User: The target is phytanoyl-CoA dioxygenase from leotiomyceta.

Target sequence: MALHLTEAEKTNFDEDGYLIIRDLLDAREASELQQWALEIHDAPVNDHSTLMPYEEIDAHGRHILCRTENFASSHAELDSLLRGEKLLGVLRGLSGEDMLLFKEKINYKLAGAGGYALSLHTLVKKIKHLAVKIAVDPMTSSNGGLEVVRGSHKMHVPIAADNCIDPAWTAEQKWLPVELAAGDALIFGSSLAHRSAANTS

Starting minibinder: MDQEEFRRRAYEAFREEGLDDDGIDRYTDPDPDPRPRRRPEEEVGRDPEGRRRYYERVRRSLEENREAIRSGEAERNRSLSLTPLF

This is the structural model for those sequences.
């Protein structure tokens, strides 16, 4: 069944620059997504595979699978979720247009230093996107979840030479942690200031 | 338009806006990561043997690290992310 945004949700997105949708997936659907994420993680790969696995090297020198991209063509249930009216209806409600999928990925995020902050540079004018993050596992400030600055899509956000947000600016802002239960979604516009939570170890 | 054609045209359009591939991947990814991103095929070159070696390394890594990921020794925050365009 398609999800219909309320006028309050549309207004909140316009004012805040992001929207949290609780229970985008119900408990059964969230459990299915957890299984599907496991299936993608464990999928056999070979030189004929369409899967795009990415590795990181951890602090112990181990190569750890950290992300799989390009799985929709080989996983019918995930493809149905990604292209289903539930998501497309929400996205259409926020953008006013039909949207096309550019990339899909499953992250198996490792603990990291965090603290990097991003906002899309304003020079990109002809192509717009939304970022959608659906929690497979709960996302918290203690496990590397995201933080955002409410309304920062309306601010001038200075970009440093490394294409990250200027650290002096980030130090002056109120960063709000985004906590999601499994099956909740965060949707934000490309210009919203966002970062990973810092590593406290 | 099929998915591969759409994706190719989207990269071309972003490049016309002045982004390189690392910039495109970084700015369209909801998970901030300052490290340069390289697609697997670009890392190992175009020959079939290089591609075969890369995927064999990944397979081995999965076997070696599977229990740590399943047992929660690695910090967990799995997510499904997508980047729709308009």
């Amino acid at each position: 069944m398609a999800l219909h945004l309320t006028e309050a949700e549309k207004t909140n997105f316009d004012e805040d620059g992001y929207l949290i949708i609780r229970d985008l997936l119900d408990a059964r659907e969230a459990s299915e997504l957890q299984q599907w994420a496991l299936e993608i993680h464990d999928a056999p790969v070979n030189d004929h595979s369409t899967l795009m696995p990415y590795e990181e090297i951890d602090a112990h020198g181990r190569h750890i699978l950290c992300r799989t991209e390009n799985f929709a063509s080989s996983h019918a249930e995930l493809d149905s979720l990604l292209r289903g009216e539930k998501l497309l209806g929400v996205l259409r409600g926020l953008s006013g247009e039909d949207m096309l999928l550019f990339k899909e990925k499953i992250n198996y995020k490792l603990a990291g230093a965090g603290g990097y902050a991003l906002s899309l540079h304003t020079l990109v004018k002809k192509i717009k996107h939304l970022a959608v993050k659906i929690a497979v596992d709960p996302m918290t400030s203690s496990n590397g979840g995201l933080e955002v600055v409410r309304g920062s899509h309306k601010m001038h956000v200075p970009i440093a030479a490394d294409n990250c947000i200027d650290p002096a600016w980030t130090a002056e802002q109120k960063w709000l942690p985004v906590e999601l239960a499994a099956g909740d979604a965060l949707i934000f516009g490309s210009s919203l200031a966002h970062r990973s939570a810092a590593n406290t170890s | 338009m099929d998915q591969e054609e759409f994706r190719r045209r989207a990269y071309e359009a972003f490049r016309e806006e002045g982004l390189d591939d690392d910039g495109i991947d970084r700015y369209t990814d909801p998970d901030p990561d300052p490290r340069p991103r390289r697609r697997p095929e670009e890392e190992v070159g175009r020959d079939p043997e290089g591609r075969r070696r890369y995927y064999e390394r990944v397979r081995r890594s999965l076997e070696e690290n599977r229990e740590a990921i399943r047992s929660g020794e690695a910090e967990r925050n799995r997510s499904l992310s997508l980047t729709p365009l308009f």

Model: All structures and outcomes here are computed predictions, untested by experiment.

User: With Y55F+R66K+R76Q, does the binder become less sticky toward the target?

Model: No, it is predicted to be about equally sticky, so the starting design remains the parent. Without the hydroxyl, binder Phe55 loses a hydrogen bond to target Leu51's backbone but still rests on Val45 and Asn46. Binder Lys66 preserves the salt bridge to target Asp42, while Gln76 gives up a hydrogen bond to target Asn143.

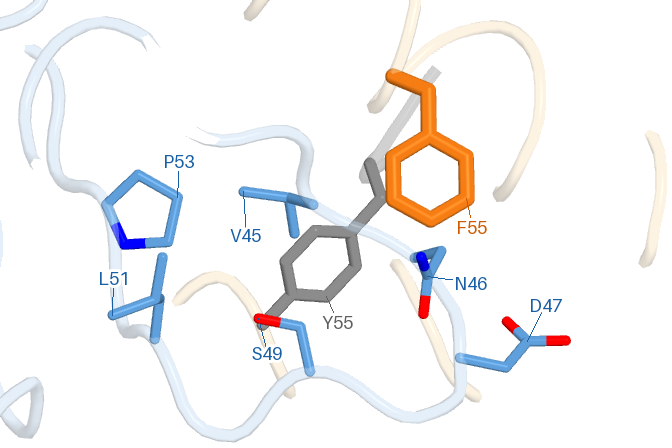
Y55F, with the old side chain gray, the new one orange, and target residues including Val45, Asn46 and Leu51 blue. Only one of the repeated predictions is pictured each time, with dashes for its possible hydrogen bonds; some don't hold up in repeat predictions, and the text doesn't count them.

User: Does the R76M variant still hold onto the target as well as before?

Model: Yes, about as well in the model, and the parent stays. Methionine trades the hydrogen bond to target Asn143 for nonpolar contact with Tyr108 and Leu110, apparently an even exchange.

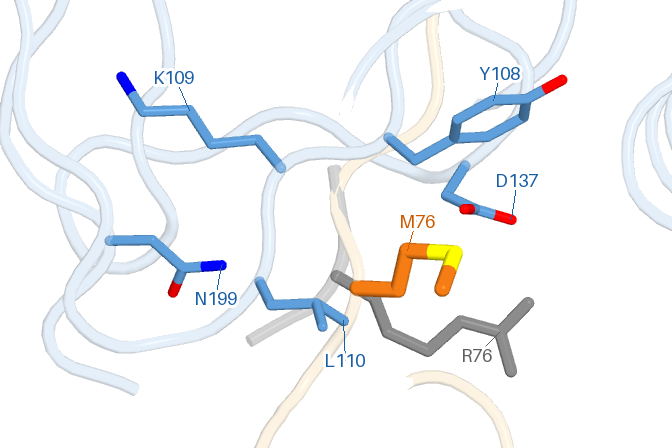
R76M beside target Tyr108, Lys109 and Leu110.

User: Does binding survive I69M intact?

Model: Yes, predicted binding is essentially unchanged, and the change is dropped. Isoleucine only grazes target His41, and the longer methionine merely brushes Leu38 and Leu110 as well.

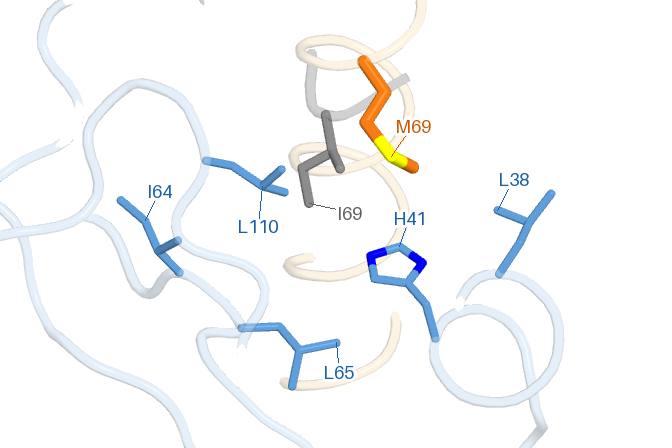
I69M near target Leu38, His41 and Leu110.

User: How does F14L affect the thermodynamic favourability of binding?

Model: It is predicted to be largely unaffected, so the parent keeps Phe14. The smaller leucine loses target Phe102 but still meets Val124 and Ile127, which may be enough hydrophobic contact here.

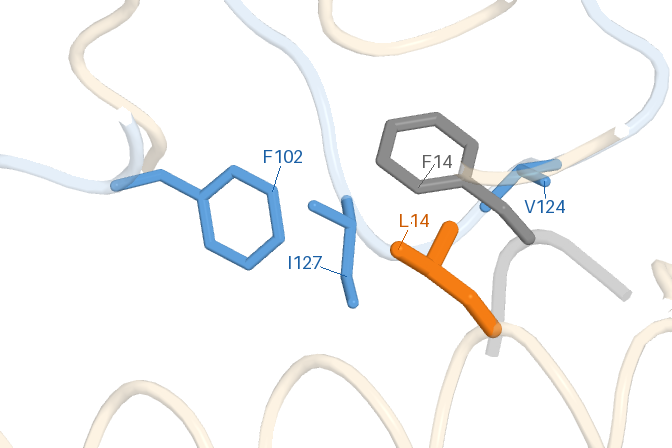
F14L with target Phe102, Val124 and Ile127.

User: Assuming the E75R variant were built, would it beat the parent at binding?

Model: Most likely, yes, by the prediction, and it becomes the parent. Binder Glu75 hardly reaches the target, whereas Arg75 forms a backbone hydrogen bond with target Ala111, and neighbouring Arg76 picks up target Ile64 and Leu65. The benefit may come from better seating of the strand, since the new charge forms no salt bridge with the target.

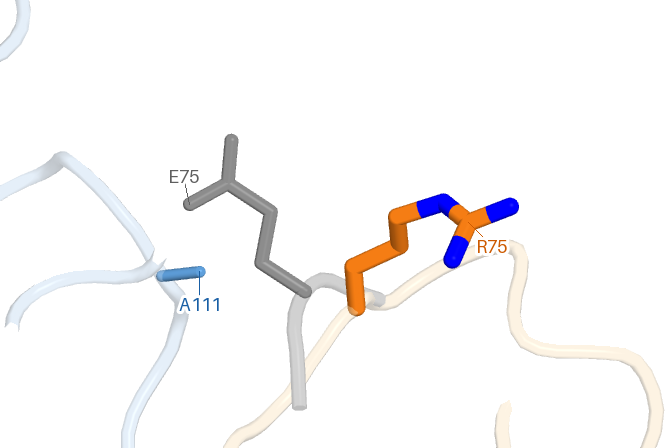
E75R beside target Ala111.

User: Is Y54H harmful or helpful to the complex?

Model: Harmful, the model says, so the parent stands. Binder Tyr54 hydrogen-bonds to the backbone of target Pro53, which histidine seems too short to do. Nearby hydrogen bonds to target Asp47 and Leu51 also disappear.

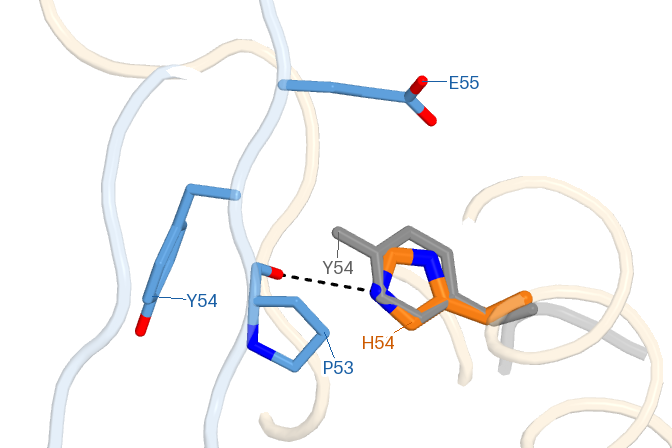
Y54H facing target Pro53, Tyr54 and Glu55.

User: With R7H+D25S, does the binder become less sticky?

Model: Yes, it is predicted to be less sticky, and neither change is kept. Binder His7 retains target Phe102 but lacks arginine's salt bridge to Glu104 and hydrogen bond to Asn70. Binder Ser25 loses aspartate's salt bridge to target Lys103. Lost charge pairing is a plausible cause, though either change could be responsible.

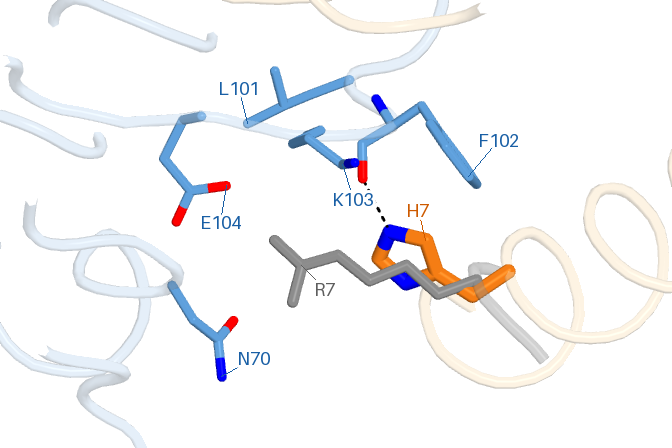
R7H among target Asn70, Phe102 and Glu104.

User: Does the N77D+R78I variant hold on as well as before?

Model: Yes, and even better in the prediction, making it the parent. The pose shifts, with the binder's strand apparently sliding by two residues. Binder position 77 leaves target Lys109 and Asn143 to pair with Asn107 and form a salt bridge with Lys133. Binder position 78 gives up its salt bridge to target Asp137, pairing with Ile134 and settling against nonpolar Phe71 and Val136. Both side chains suit their new surroundings, so neither takes sole credit.

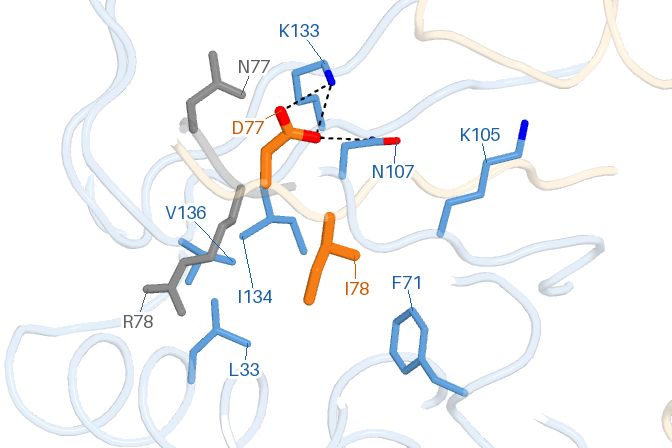
N77D+R78I, with the old binder overlaid on the new pose, near target Phe71, Asn107, Lys133 and Val136.

User: Does binding survive P40Y intact?

Model: Yes, and it is predicted to improve, so this variant becomes the parent. Binder Pro40 has no lasting target contact at this stage, while tyrosine lies against target Met52, Pro53 and Tyr54. Its broad ring probably covers surface that proline leaves exposed.

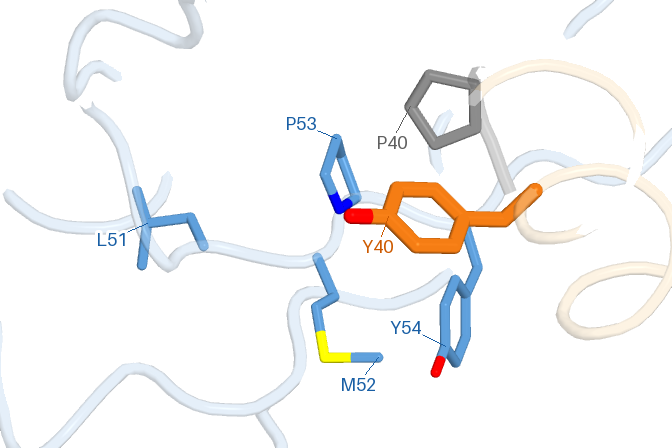
P40Y, with the old binder overlaid on the new pose, beside target Met52, Pro53 and Tyr54.

User: What does Y40R+L62R do to the favourability of binding?

Model: It goes down in the model, and the parent stays. Binder Arg40 keeps target Tyr54 but loses Met52 and Pro53. Binder Arg62 touches target His41, as leucine does, and adds hydrogen bonds to the backbone of Asp42 and Ala43. Losing the ring may outweigh those additions, but the two changes are not separated.

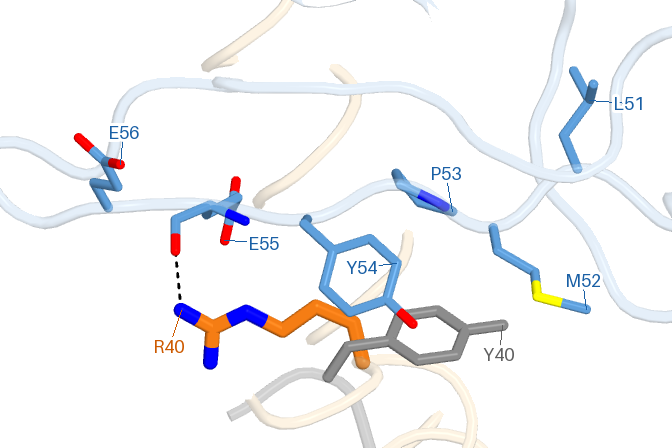
Y40R near target Met52, Pro53 and Tyr54.

User: If the I78W variant were built, would it outbind the parent?

Model: Probably not; it is predicted to fall short, so binder Ile78 stays. The pose shifts, and tryptophan leaves target Phe71 and Ile106 for Ala37, Leu38, His41 and Tyr108. Its backbone pairs with target Val136 and Asp137 instead of Ile134, suggesting that the bulky ring pushes the strand back toward its earlier alignment.

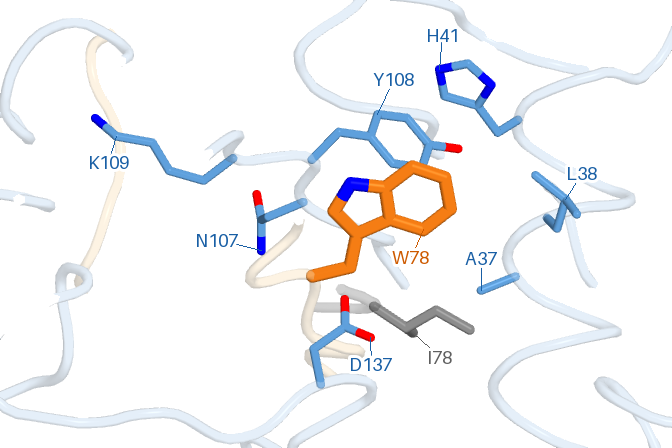
I78W, with the old binder overlaid on the new pose, among target Ala37, Leu38, His41 and Tyr108.

User: Does Y40W+E73D harm or help the complex?

Model: Neither; it is computed to be roughly neutral and is not kept. Binder Trp40 covers the same target patch as tyrosine. Binder Asp73 preserves the backbone hydrogen bond with target Ala111, which need not depend on side-chain length.

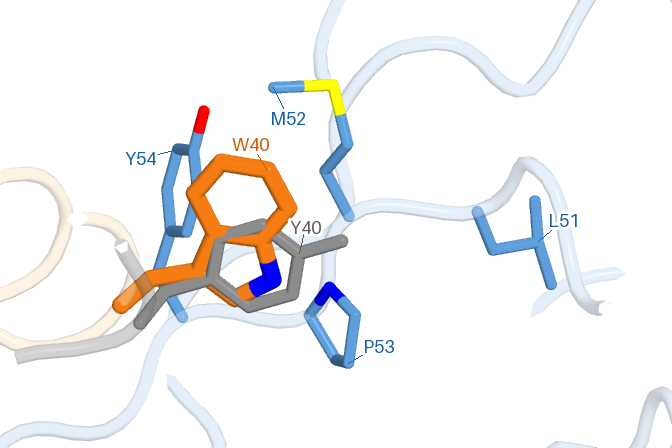
Y40W with target Met52, Pro53 and Tyr54.

User: With E17Q+L62A+F86P, does the binder become less sticky?

Model: No, it is predicted to become stickier, and all three changes carry forward. Binder Gln17 loses target Val124 but keeps Lys126 and Ile127. Binder Ala62 only skims target His41, and Pro86 lets go of target Ile127. Elsewhere, binder Val58 and Ser61 gain target Leu65, and binder Asn65 hydrogen-bonds to target His41. The small alanine might let that helix settle closer, but the contacts single out no cause.

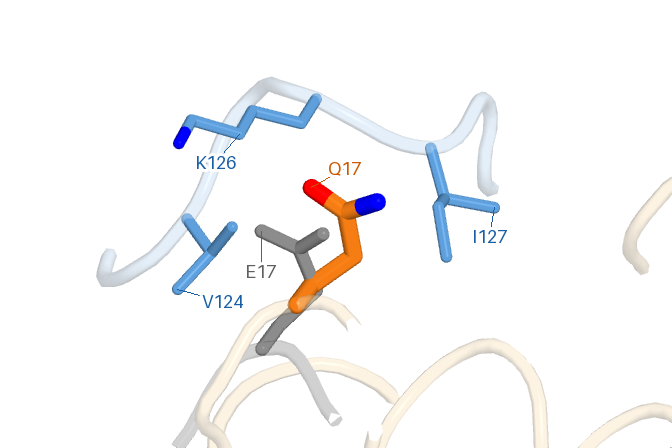
E17Q beside target Val124, Lys126 and Ile127.

User: Does the L80V variant still hold on as well?

Model: Yes, about as well by the prediction, and the parent keeps Leu80. Valine retains backbone pairing with target Val132 and contact with target Leu82, but no longer reaches Leu101 or Glu104. Its preference for strands may offset the shorter reach.

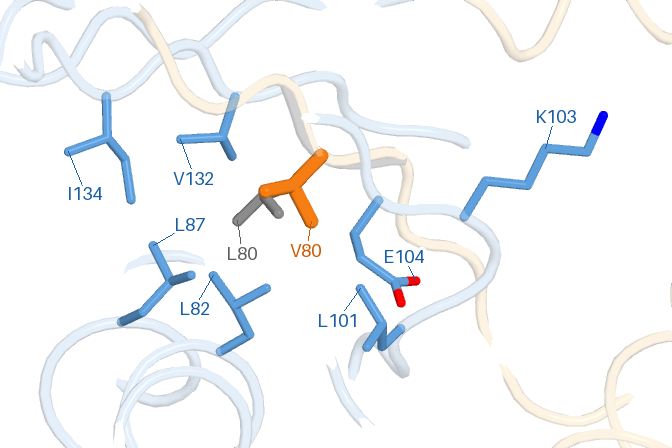
L80V among target Leu82, Leu101, Glu104 and Val132.

User: Does binding survive Y54E+R76P intact?

Model: No, it is predicted to weaken, so both changes are dropped. Binder Glu54 loses tyrosine's contacts with target Pro53 and Glu55. In this parent, Arg76 pairs with the backbone of target Val136 and Asp137 and forms a salt bridge with the latter. Proline, lacking both a backbone NH and a charge, only rests against target Val136. Either loss could matter.

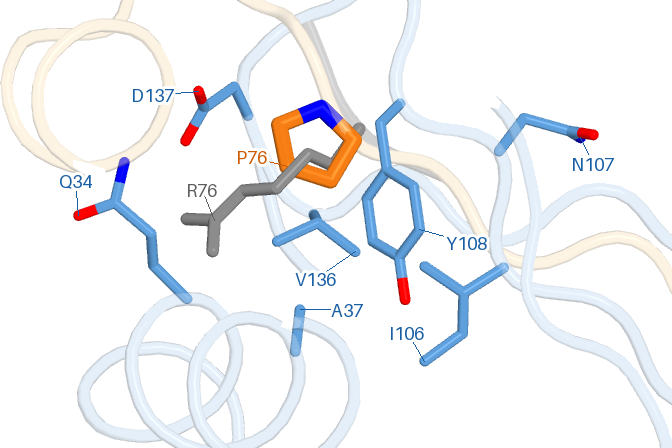
R76P near target Gln34, Tyr108, Val136 and Asp137.

User: How is the favourability of binding affected by P36A+L82F?

Model: It is about the same in the model, so the parent stands. Binder Phe82 keeps leucine's hydrophobic contacts and adds target Leu87 and Leu88, while binder Ala36 retains target Tyr54 but loses Cys66. The effects may cancel, or both may be small.

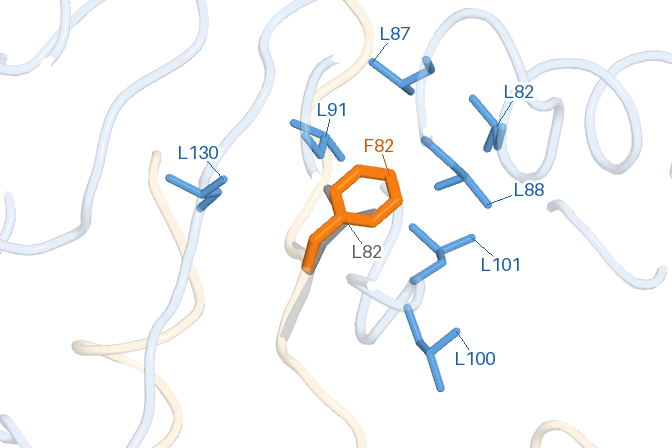
L82F among target Leu87, Leu88, Leu91 and Leu101.

User: Assuming the Y40F+R76F variant were built, would it beat the parent?

Model: Probably not; they are predicted to be even, and the parent stays. Binder Phe40 covers the same patch as tyrosine, suggesting that the hydroxyl is dispensable. Binder Phe76 loses the salt bridge to target Asp137 but preserves the backbone pairing and gains target Ala37 and His41.

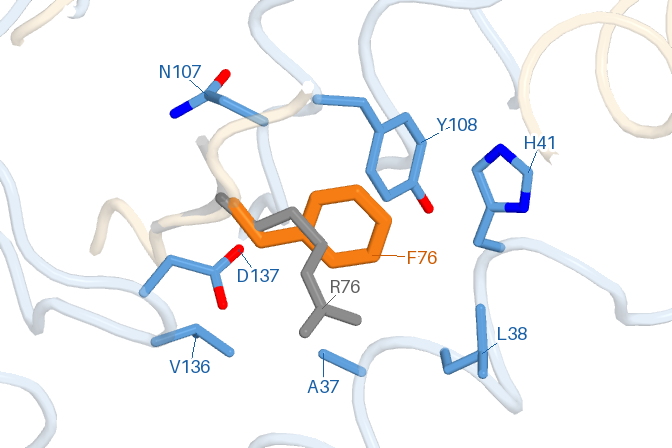
R76F beside target Ala37, His41, Val136 and Asp137.

User: Which design is best overall, and what does this target want from a binder?

Model: The best carries E17Q+P40Y+L62A+E75R+N77D+R78I+F86P. It is predicted to bind far better than the start, with a confidently modelled interface.

Final sequence: MDQEEFRRRAYEAFREQGLDDDGIDRYTDPDPDPRPRRRYEEEVGRDPEGRRRYYERVRRSAEENREAIRSGEARRDISLSLTPLP

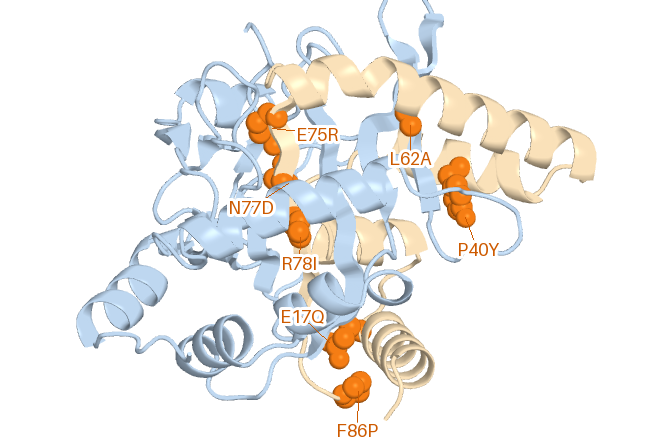
The final complex, with the target pale blue, the binder pale orange, and side chains that differ from the start as orange spheres.

The predictions favour a binder strand, positions 75 to 83, paired with the target's backbone. Along it they favour Arg75, Asp77 opposite target Lys133, a compact hydrophobic residue such as Ile78, and nonpolar side chains at 80 and 82, where size is more flexible. Position 76 accepts arginine or phenylalanine with its backbone pairing intact.

On the binder's helices, they favour an aromatic ring at 40 over target Met52, Pro53 and Tyr54, and a tyrosine at 54 reaching target Pro53's backbone. Binder Arg7 and Asp25 complement target Glu104 and Lys103, while binder Gln17, Ala62 and the terminal Pro86 are supported only as a set.

The predictions argue against tryptophan at 78 and histidine at 54. They also disfavour R7H+D25S, Y40R+L62R and Y54E+R76P, combinations that remove salt bridges, aromatic cover and backbone pairing, respectively.